Mutational analysis of a minibinder designed against FimB

The target was the type 1 fimbriae regulatory protein FimB from Cyanobacteriota, or possibly one domain of it. The site combined an extended N-terminal segment with helices and loops from the rest of the chain.

Target sequence: MNLDAQEPKVEQKGSVLPFPGVRPRLAKAGTSPNKGHEATGRTREYLTPAEIDQLLTAAKRTARNGHRNHMIVLMGYRHGLRVSEIADLRWADVDFQQGTILIRRLKGSHDSTHYLEGDELRGLRRLERENADSPFIFCSSTGAPLASSAISAMIKRTGKGLFRFPIHAHMLRHSCGYYLANKGVDTRTIQAWLGHANIRHTAHYTAMSPTQFKGLWS

The binder had 68 residues, arranged as three helices joined by loops.

Starting sequence: MSEDELEDIFMDYLEDLVPIGQPPPGGINPYDPNDPNSPYYYFKHYDFKSPEEVKKFLDEWYKKYYEQ

Structure prediction before any mutation:
Amino acid sequence: MNLDAQEPKVEQKGSVLPFPGVRPRLAKAGTSPNKGHEATGRTREYLTPAEIDQLLTAAKRTARNGHRNHMIVLMGYRHGLRVSEIADLRWADVDFQQGTILIRRLKGSHDSTHYLEGDELRGLRRLERENADSPFIFCSSTGAPLASSAISAMIKRTGKGLFRFPIHAHMLRHSCGYYLANKGVDTRTIQAWLGHANIRHTAHYTAMSPTQFKGLWS
Amino acid sequence: MSEDELEDIFMDYLEDLVPIGQPPPGGINPYDPNDPNSPYYYFKHYDFKSPEEVKKFLDEWYKKYYEQ
């Protein structure tokens, strides 16, 4: 039971023992894990749509690259992207006429074509006009692709002080999945949208097309 | 293999075991780096040397948490 929150059940967490065969990281003496009691009630797996809107607004207001940072958060959320997948987005994979983007997933995951909404298309056109001549959608002023660590750091900084809990980049992808689940989208469609390659529940991706995703975000 | 690559493997395998949008029973956040019941706690505080170690650990965590 968490004394600081009205939650159903967490009181048995302290009974889980460390697993054998896994060794602590080599760390300074003061970095041993503290028991997570005081931190546990403040950690979030995902953001609500209202919290995503707050993060989007905060990203737009950054002193430099506000539009780029806004588009990173928007597309990471809407397409359920990992940081490495955001970093690897390329103009060659966007079809402005069809309003689609090919999402290239990590090895072991499935690539798929997603529809882009009007706000994304307008935002990408602006980014293209402002961009260095780079094959990557999200790049530095010199046209080099952003490092995954730089994107992660940007998301963490944008969320600093915005919520009562820390923000991590993986929360964009998780917020996507929870949004779709709460909207009533079936698990198979959510997993396909997120690019799961080895789905234990089902693997029916053989006829995937963007039409199966029509209306997910409208 | 970089730590970022290994973390991506960790996240991908954990998502296969516990699909996004289908939280585990008991109300844990499996991505909480500060809860010893969360598998992500171990990734952040313990040294994993290979994808095989990650997958073995996550299989053992899943079995302990779900099948007991």

Structures and effects on binding were both computed, by predicting each complex and assessing its interface, and neither was measured. Each trial introduced binder mutations into the baseline, meaning the best design up to that point. Mutations were carried forward only where stated.

1. Ile20 to Glu, Asn29 to Ala and His45 to Val were together predicted to be strongly deleterious. No reliable complex was obtained. Ile20 had rested against FimB His174, Gly177, Tyr178 and Leu194, a largely nonpolar patch that probably suited a carboxylate poorly. However, Asn29 had contacted FimB Glu45, and His45 FimB Arg25 and Pro33, so their replacement may also have mattered.

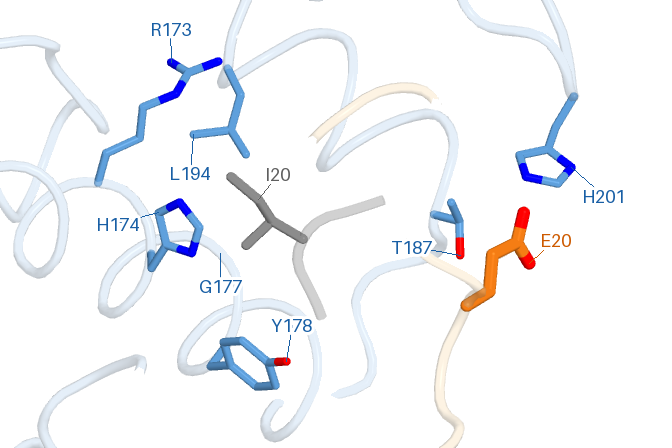
Ile20 to Glu on the earlier pose, with the old side chain gray, the new one orange, and FimB residues, including His174, Tyr178 and Leu194, blue. The close-ups each come from a single predicted structure, whose polar contacts are dashed; the text follows the consensus of the predictions, so the two can differ.

2. Combining Glu3 to Trp, Tyr41 to Val and Phe43 to Tyr was predicted to be strongly deleterious. The binder could not be placed with confidence. Tryptophan could not reproduce the salt bridge from Glu3 to FimB Arg25, a possible cause. Tyr41 had only grazed the target, and Phe43 had made a backbone hydrogen bond to the same arginine.

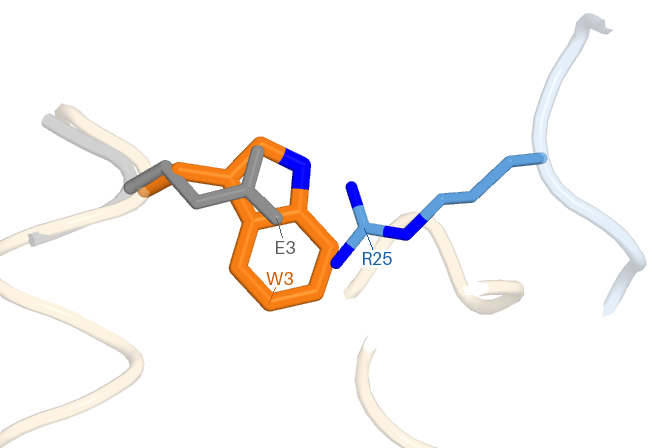
Glu3 to Trp on the earlier pose, beside FimB Arg25.

3. Met11 to Phe with Glu15 to Asp was predicted to be neutral. Phe11 packed more fully against FimB His170. The shorter Asp15 kept the salt bridge to FimB Arg173, lost that to Arg82 and hydrogen-bonded to His174. As the binder shifted, gains along its first helix may have offset losses in the following loop.

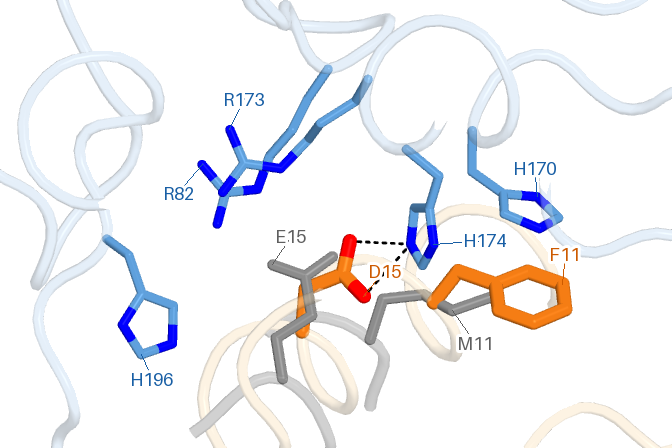
Glu15 to Asp and Met11 to Phe, with FimB Arg82, His170, Arg173 and His174.

4. The prediction for Asp4 to Tyr with Lys44 to Leu was deleterious. Unlike the aspartate, Tyr4 settled against FimB Ser149, Ser152, Ala153 and Lys156. However, position 44 lost its backbone hydrogen bond to FimB Arg25, and binder Gln22 and Pro23 lost contacts as the pose moved, perhaps outweighing the new packing.

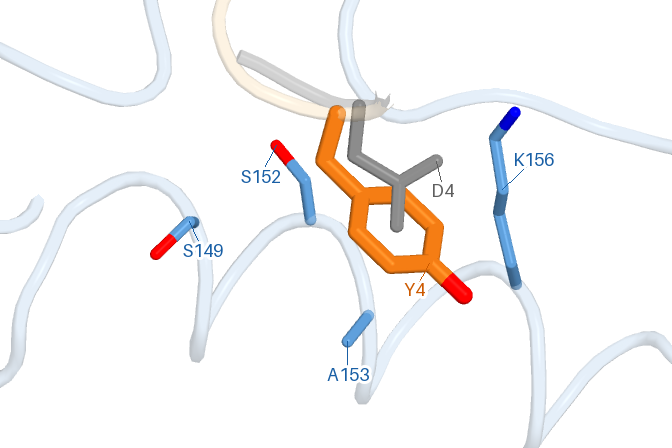
Asp4 to Tyr near FimB Ser152 and Lys156, with the old binder overlaid on the new pose.

5. Asp12 to Asn, Gly21 to Leu and Lys44 to Leu were predicted to be strongly beneficial, and all three entered the baseline. Where glycine had offered little contact, Leu21 covered FimB Gly177, Tyr178 and Ile190. Asn12 replaced a salt bridge to FimB Arg82 with a hydrogen bond and touched Leu106, while Leu44 preserved the backbone bond to FimB Arg25. In the adjusted pose, binder Asp4 also paired with FimB Lys156. Burial of nonpolar surface by Leu21 was a plausible contributor, but was not tested alone.

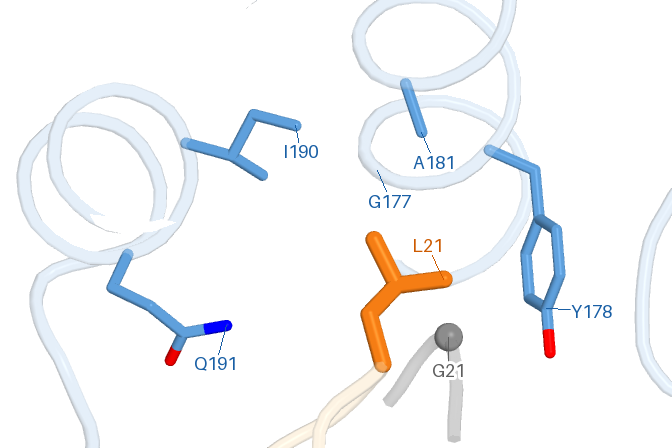
Gly21 to Leu, with FimB Gly177, Tyr178 and Ile190.

6. Glu7 to Gln, Pro19 to Arg and Asp47 to Glu gave a strongly deleterious prediction, with no dependable pose. Glu7 had engaged FimB His168 and His170, and Asp47 FimB Arg23 and Arg25. Pro19 had scarcely reached the target, but its rigid ring may have shaped the loop carrying binder Ile20 and Leu21.

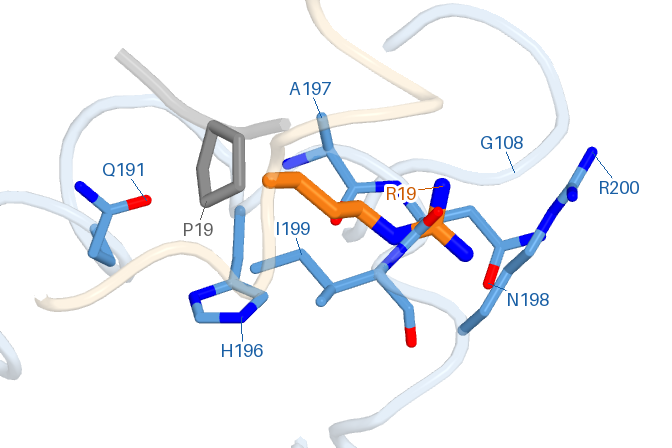
Pro19 to Arg on the earlier pose, near FimB Gln191, His196 and Arg200.

7. Together, Pro19 to Asn, Tyr41 to Phe and Asp59 to His were predicted to be strongly deleterious. Asn19 gained hydrogen bonds to the FimB backbone at Gly108, Ala197 and Asn198, but binder Ile20 and Leu21 both lost contacts. Positions 41 and 59 lacked stable target contacts before and after, so a disturbed loop was again a reasonable inference.

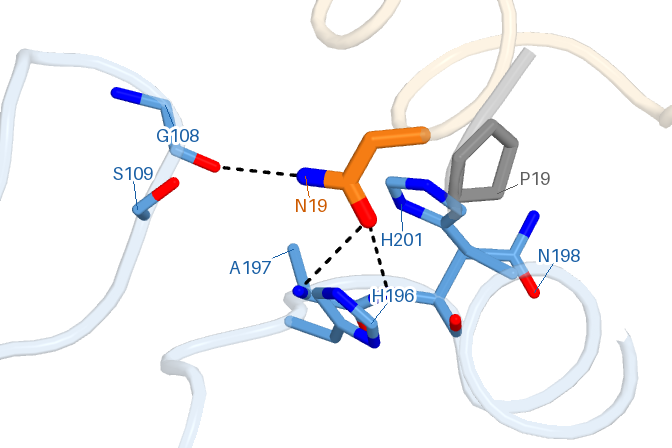
Pro19 to Asn near FimB Gly108, Ala197 and Asn198, with the old binder overlaid on the new pose.

8. Glu15 to Val with Tyr65 to Phe was predicted to be strongly deleterious, leaving the binding mode uncertain. Tyr65 had made no consistent target contact, whereas Glu15 had formed salt bridges with FimB Arg82 and Arg173. Because aspartate was tolerated in trial 3, loss of the negative charge was the likelier cause.

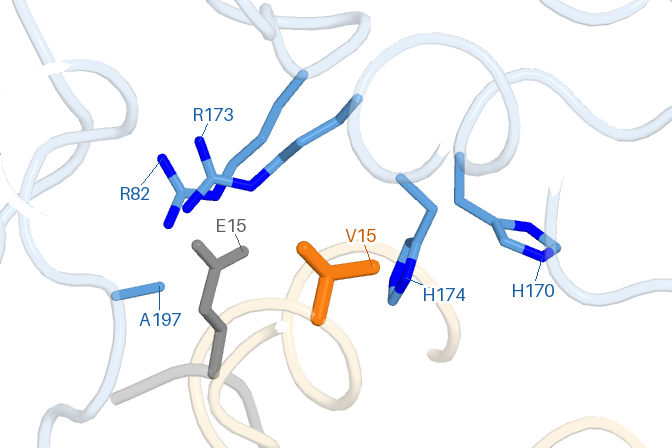
Glu15 to Val, with FimB Arg82 and Arg173.

9. Tyr42 to Lys, Phe43 to Leu and Tyr65 to Gln were predicted to be neutral. Position 42 lost its packing against FimB Phe19, position 43 lost a marginal contact, and position 65 stayed clear of the target. These three aromatic rings appeared dispensable.

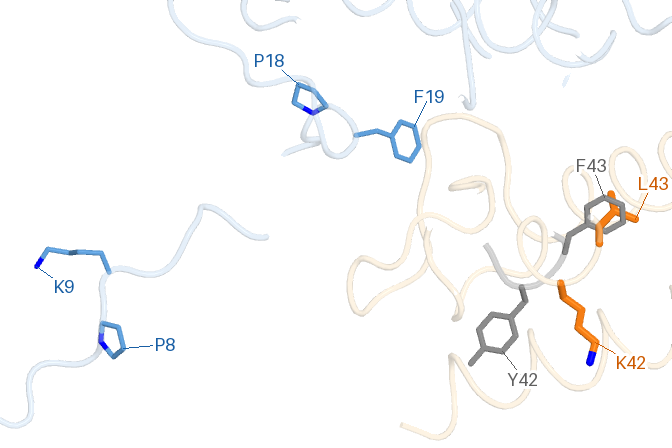
Tyr42 to Lys and Phe43 to Leu, with FimB Pro18 and Phe19.

10. Pairing Asn37 to Ile with Tyr41 to Val was predicted to be deleterious. Ile37 met FimB Leu17 and Val41 met FimB Val16, where the original residues had made little or no contact. These gains did not explain the outcome.

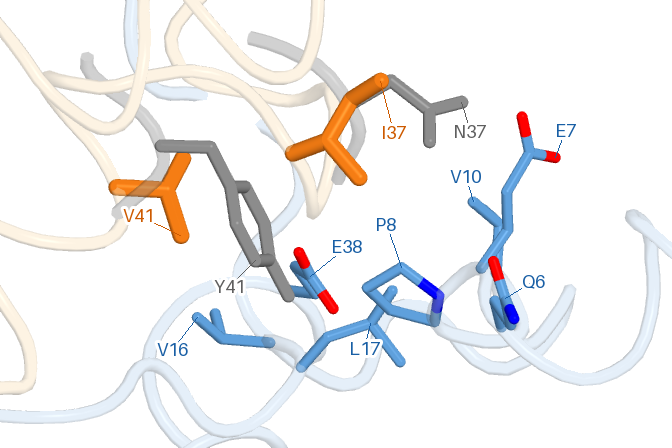
Asn37 to Ile and Tyr41 to Val, with FimB Val16 and Leu17.

11. For Glu7 to Gln, Tyr46 to Phe and Lys64 to Arg, the predicted effect was neutral. Gln7 retained contact with FimB His168 but not His170. Phe46 stayed against FimB Val22, Arg23 and Pro24 and added Leu17, suggesting that the hydroxyl was unnecessary. Arg64 newly reached FimB Phe19.

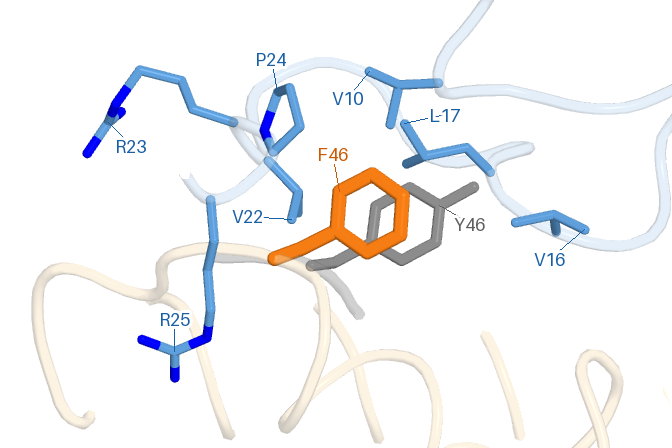
Tyr46 to Phe, with FimB Leu17, Val22, Arg23 and Pro24.

12. Tyr42 to Val, Glu53 to Ser and Tyr65 to Lys were predicted to be neutral. None of the new residues engaged the target consistently. As in trial 9, giving up the contact between Tyr42 and FimB Phe19 carried no evident cost.

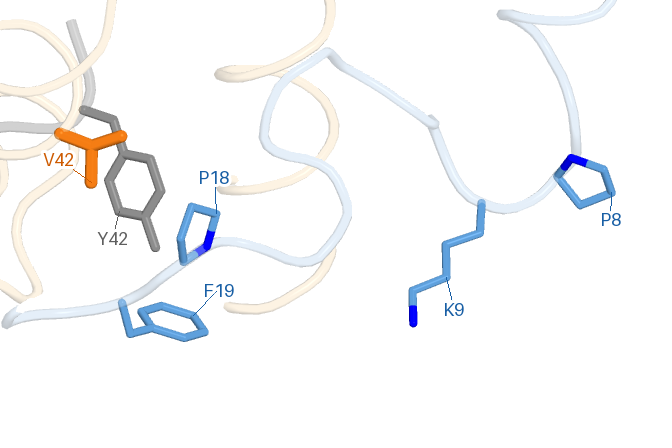
Tyr42 to Val, with FimB Pro18 and Phe19.

13. Asp4 to Glu with Glu7 to Leu was predicted to be beneficial, and both joined the baseline. Glu4 kept the contact with FimB Ser152 and the salt bridge to Lys156, adding packing against that lysine and a hydrogen bond to His168. Leu7 lay against FimB His168 and His170 without the former hydrogen bond. Longer reach at position 4 or nonpolar cover for the histidine rings may have helped, as may new contacts from binder Phe43 and Leu44.

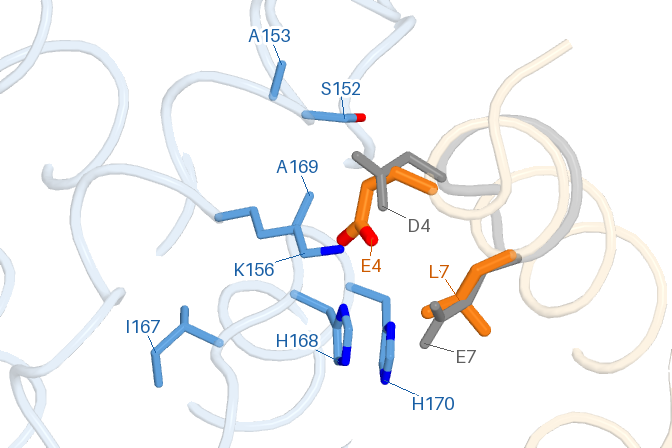
Asp4 to Glu and Glu7 to Leu, with FimB Lys156, His168 and His170.

14. Leu21 to Tyr with Asp47 to Glu was predicted to be deleterious. Leucine had packed against FimB Gly177 and Tyr178, whereas Tyr21 only brushed the latter, suggesting a poorer fit. Glu47 kept the backbone pairing with FimB Arg23 but lost the salt bridge to Arg25. Either loss could have been responsible.

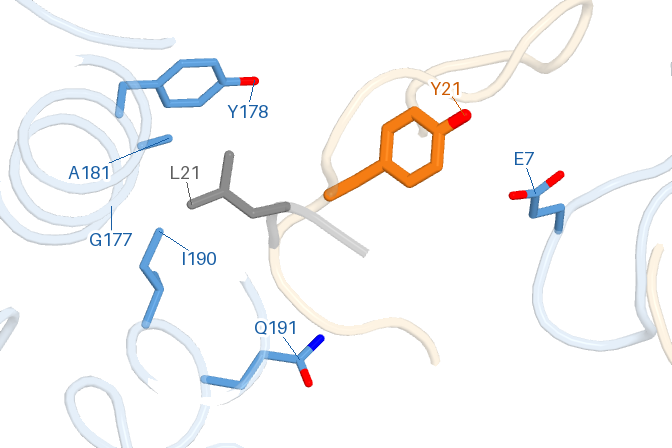
Leu21 to Tyr, with FimB Gly177, Tyr178 and Ile190.

15. The combination of Leu21 to Lys, Pro33 to Asp and Glu53 to Arg was predicted to be strongly deleterious. No trustworthy pose emerged. Charges had replaced two nonpolar interface residues, Leu21 at FimB Gly177 and Tyr178 and Pro33 along FimB Thr43 to Glu45, possibly disrupting both patches. Glu53 had been peripheral.

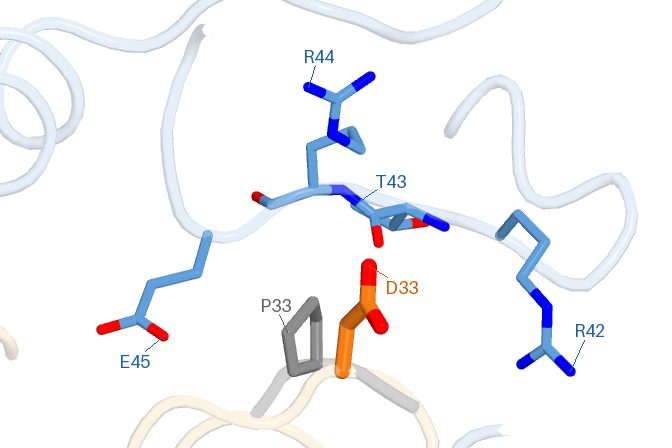
Pro33 to Asp on the earlier pose, beside FimB Arg42, Thr43, Arg44 and Glu45.

16. Glu4 to Leu, Glu15 to Gln and Leu21 to Phe were predicted to be strongly deleterious, and the complex could not be modelled reliably. The mutations removed the charges that had paired Glu4 with FimB Lys156 and Glu15 with FimB Arg82 and Arg173, and put another aromatic ring at position 21. Their effects could not be separated.

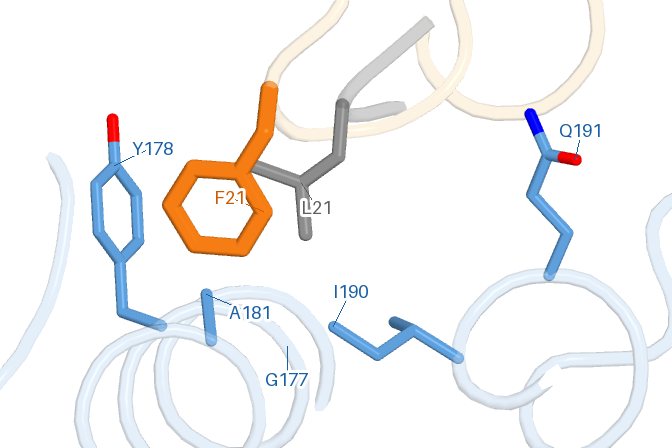
Leu21 to Phe, with FimB Gly177, Tyr178 and Ile190.

The best design came from trial 13 and carried Asp4 to Glu, Glu7 to Leu, Asp12 to Asn, Gly21 to Leu and Lys44 to Leu. Its interface was modelled with confidence and predicted to be far better than the starting one.

Final sequence: MSEEELLDIFMNYLEDLVPILQPPPGGINPYDPNDPNSPYYYFLHYDFKSPEEVKKFLDEWYKKYYEQ

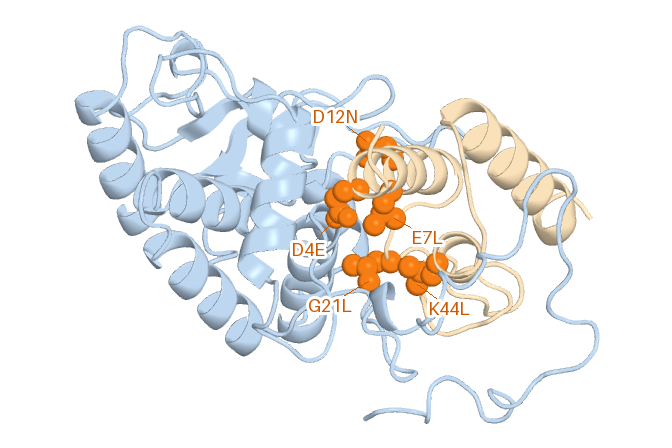
The final complex, with FimB pale blue, the binder pale orange and side chains differing from the start as orange spheres.

Because mutations were always combined, preferences at individual positions remained inferences. In the first helix, the predictions favored acids facing basic target residues: glutamate at position 4 for FimB Lys156, and glutamate or aspartate at position 15 for FimB Arg173. Between them, the favored design placed Leu7 against FimB His168 and His170, and Asn12 against FimB Arg82. In the following loop, the predictions favored Pro19 and then aliphatic Ile20 and Leu21, covering the FimB helix from Arg173 to Tyr178.

Binder residues 43 to 48 held FimB Val22 to Arg25 through backbone hydrogen bonds, an aromatic ring at position 46 and a salt bridge from Asp47, while positions 42 and 65 tolerated varied side chains. The predictions disfavored combinations that neutralized position 15, replaced Pro19, charged position 20 or 21, or made position 21 aromatic. Every combination replacing Tyr41 also fared worse despite its sparse target contacts, and additional contacts alone did not ensure a better prediction.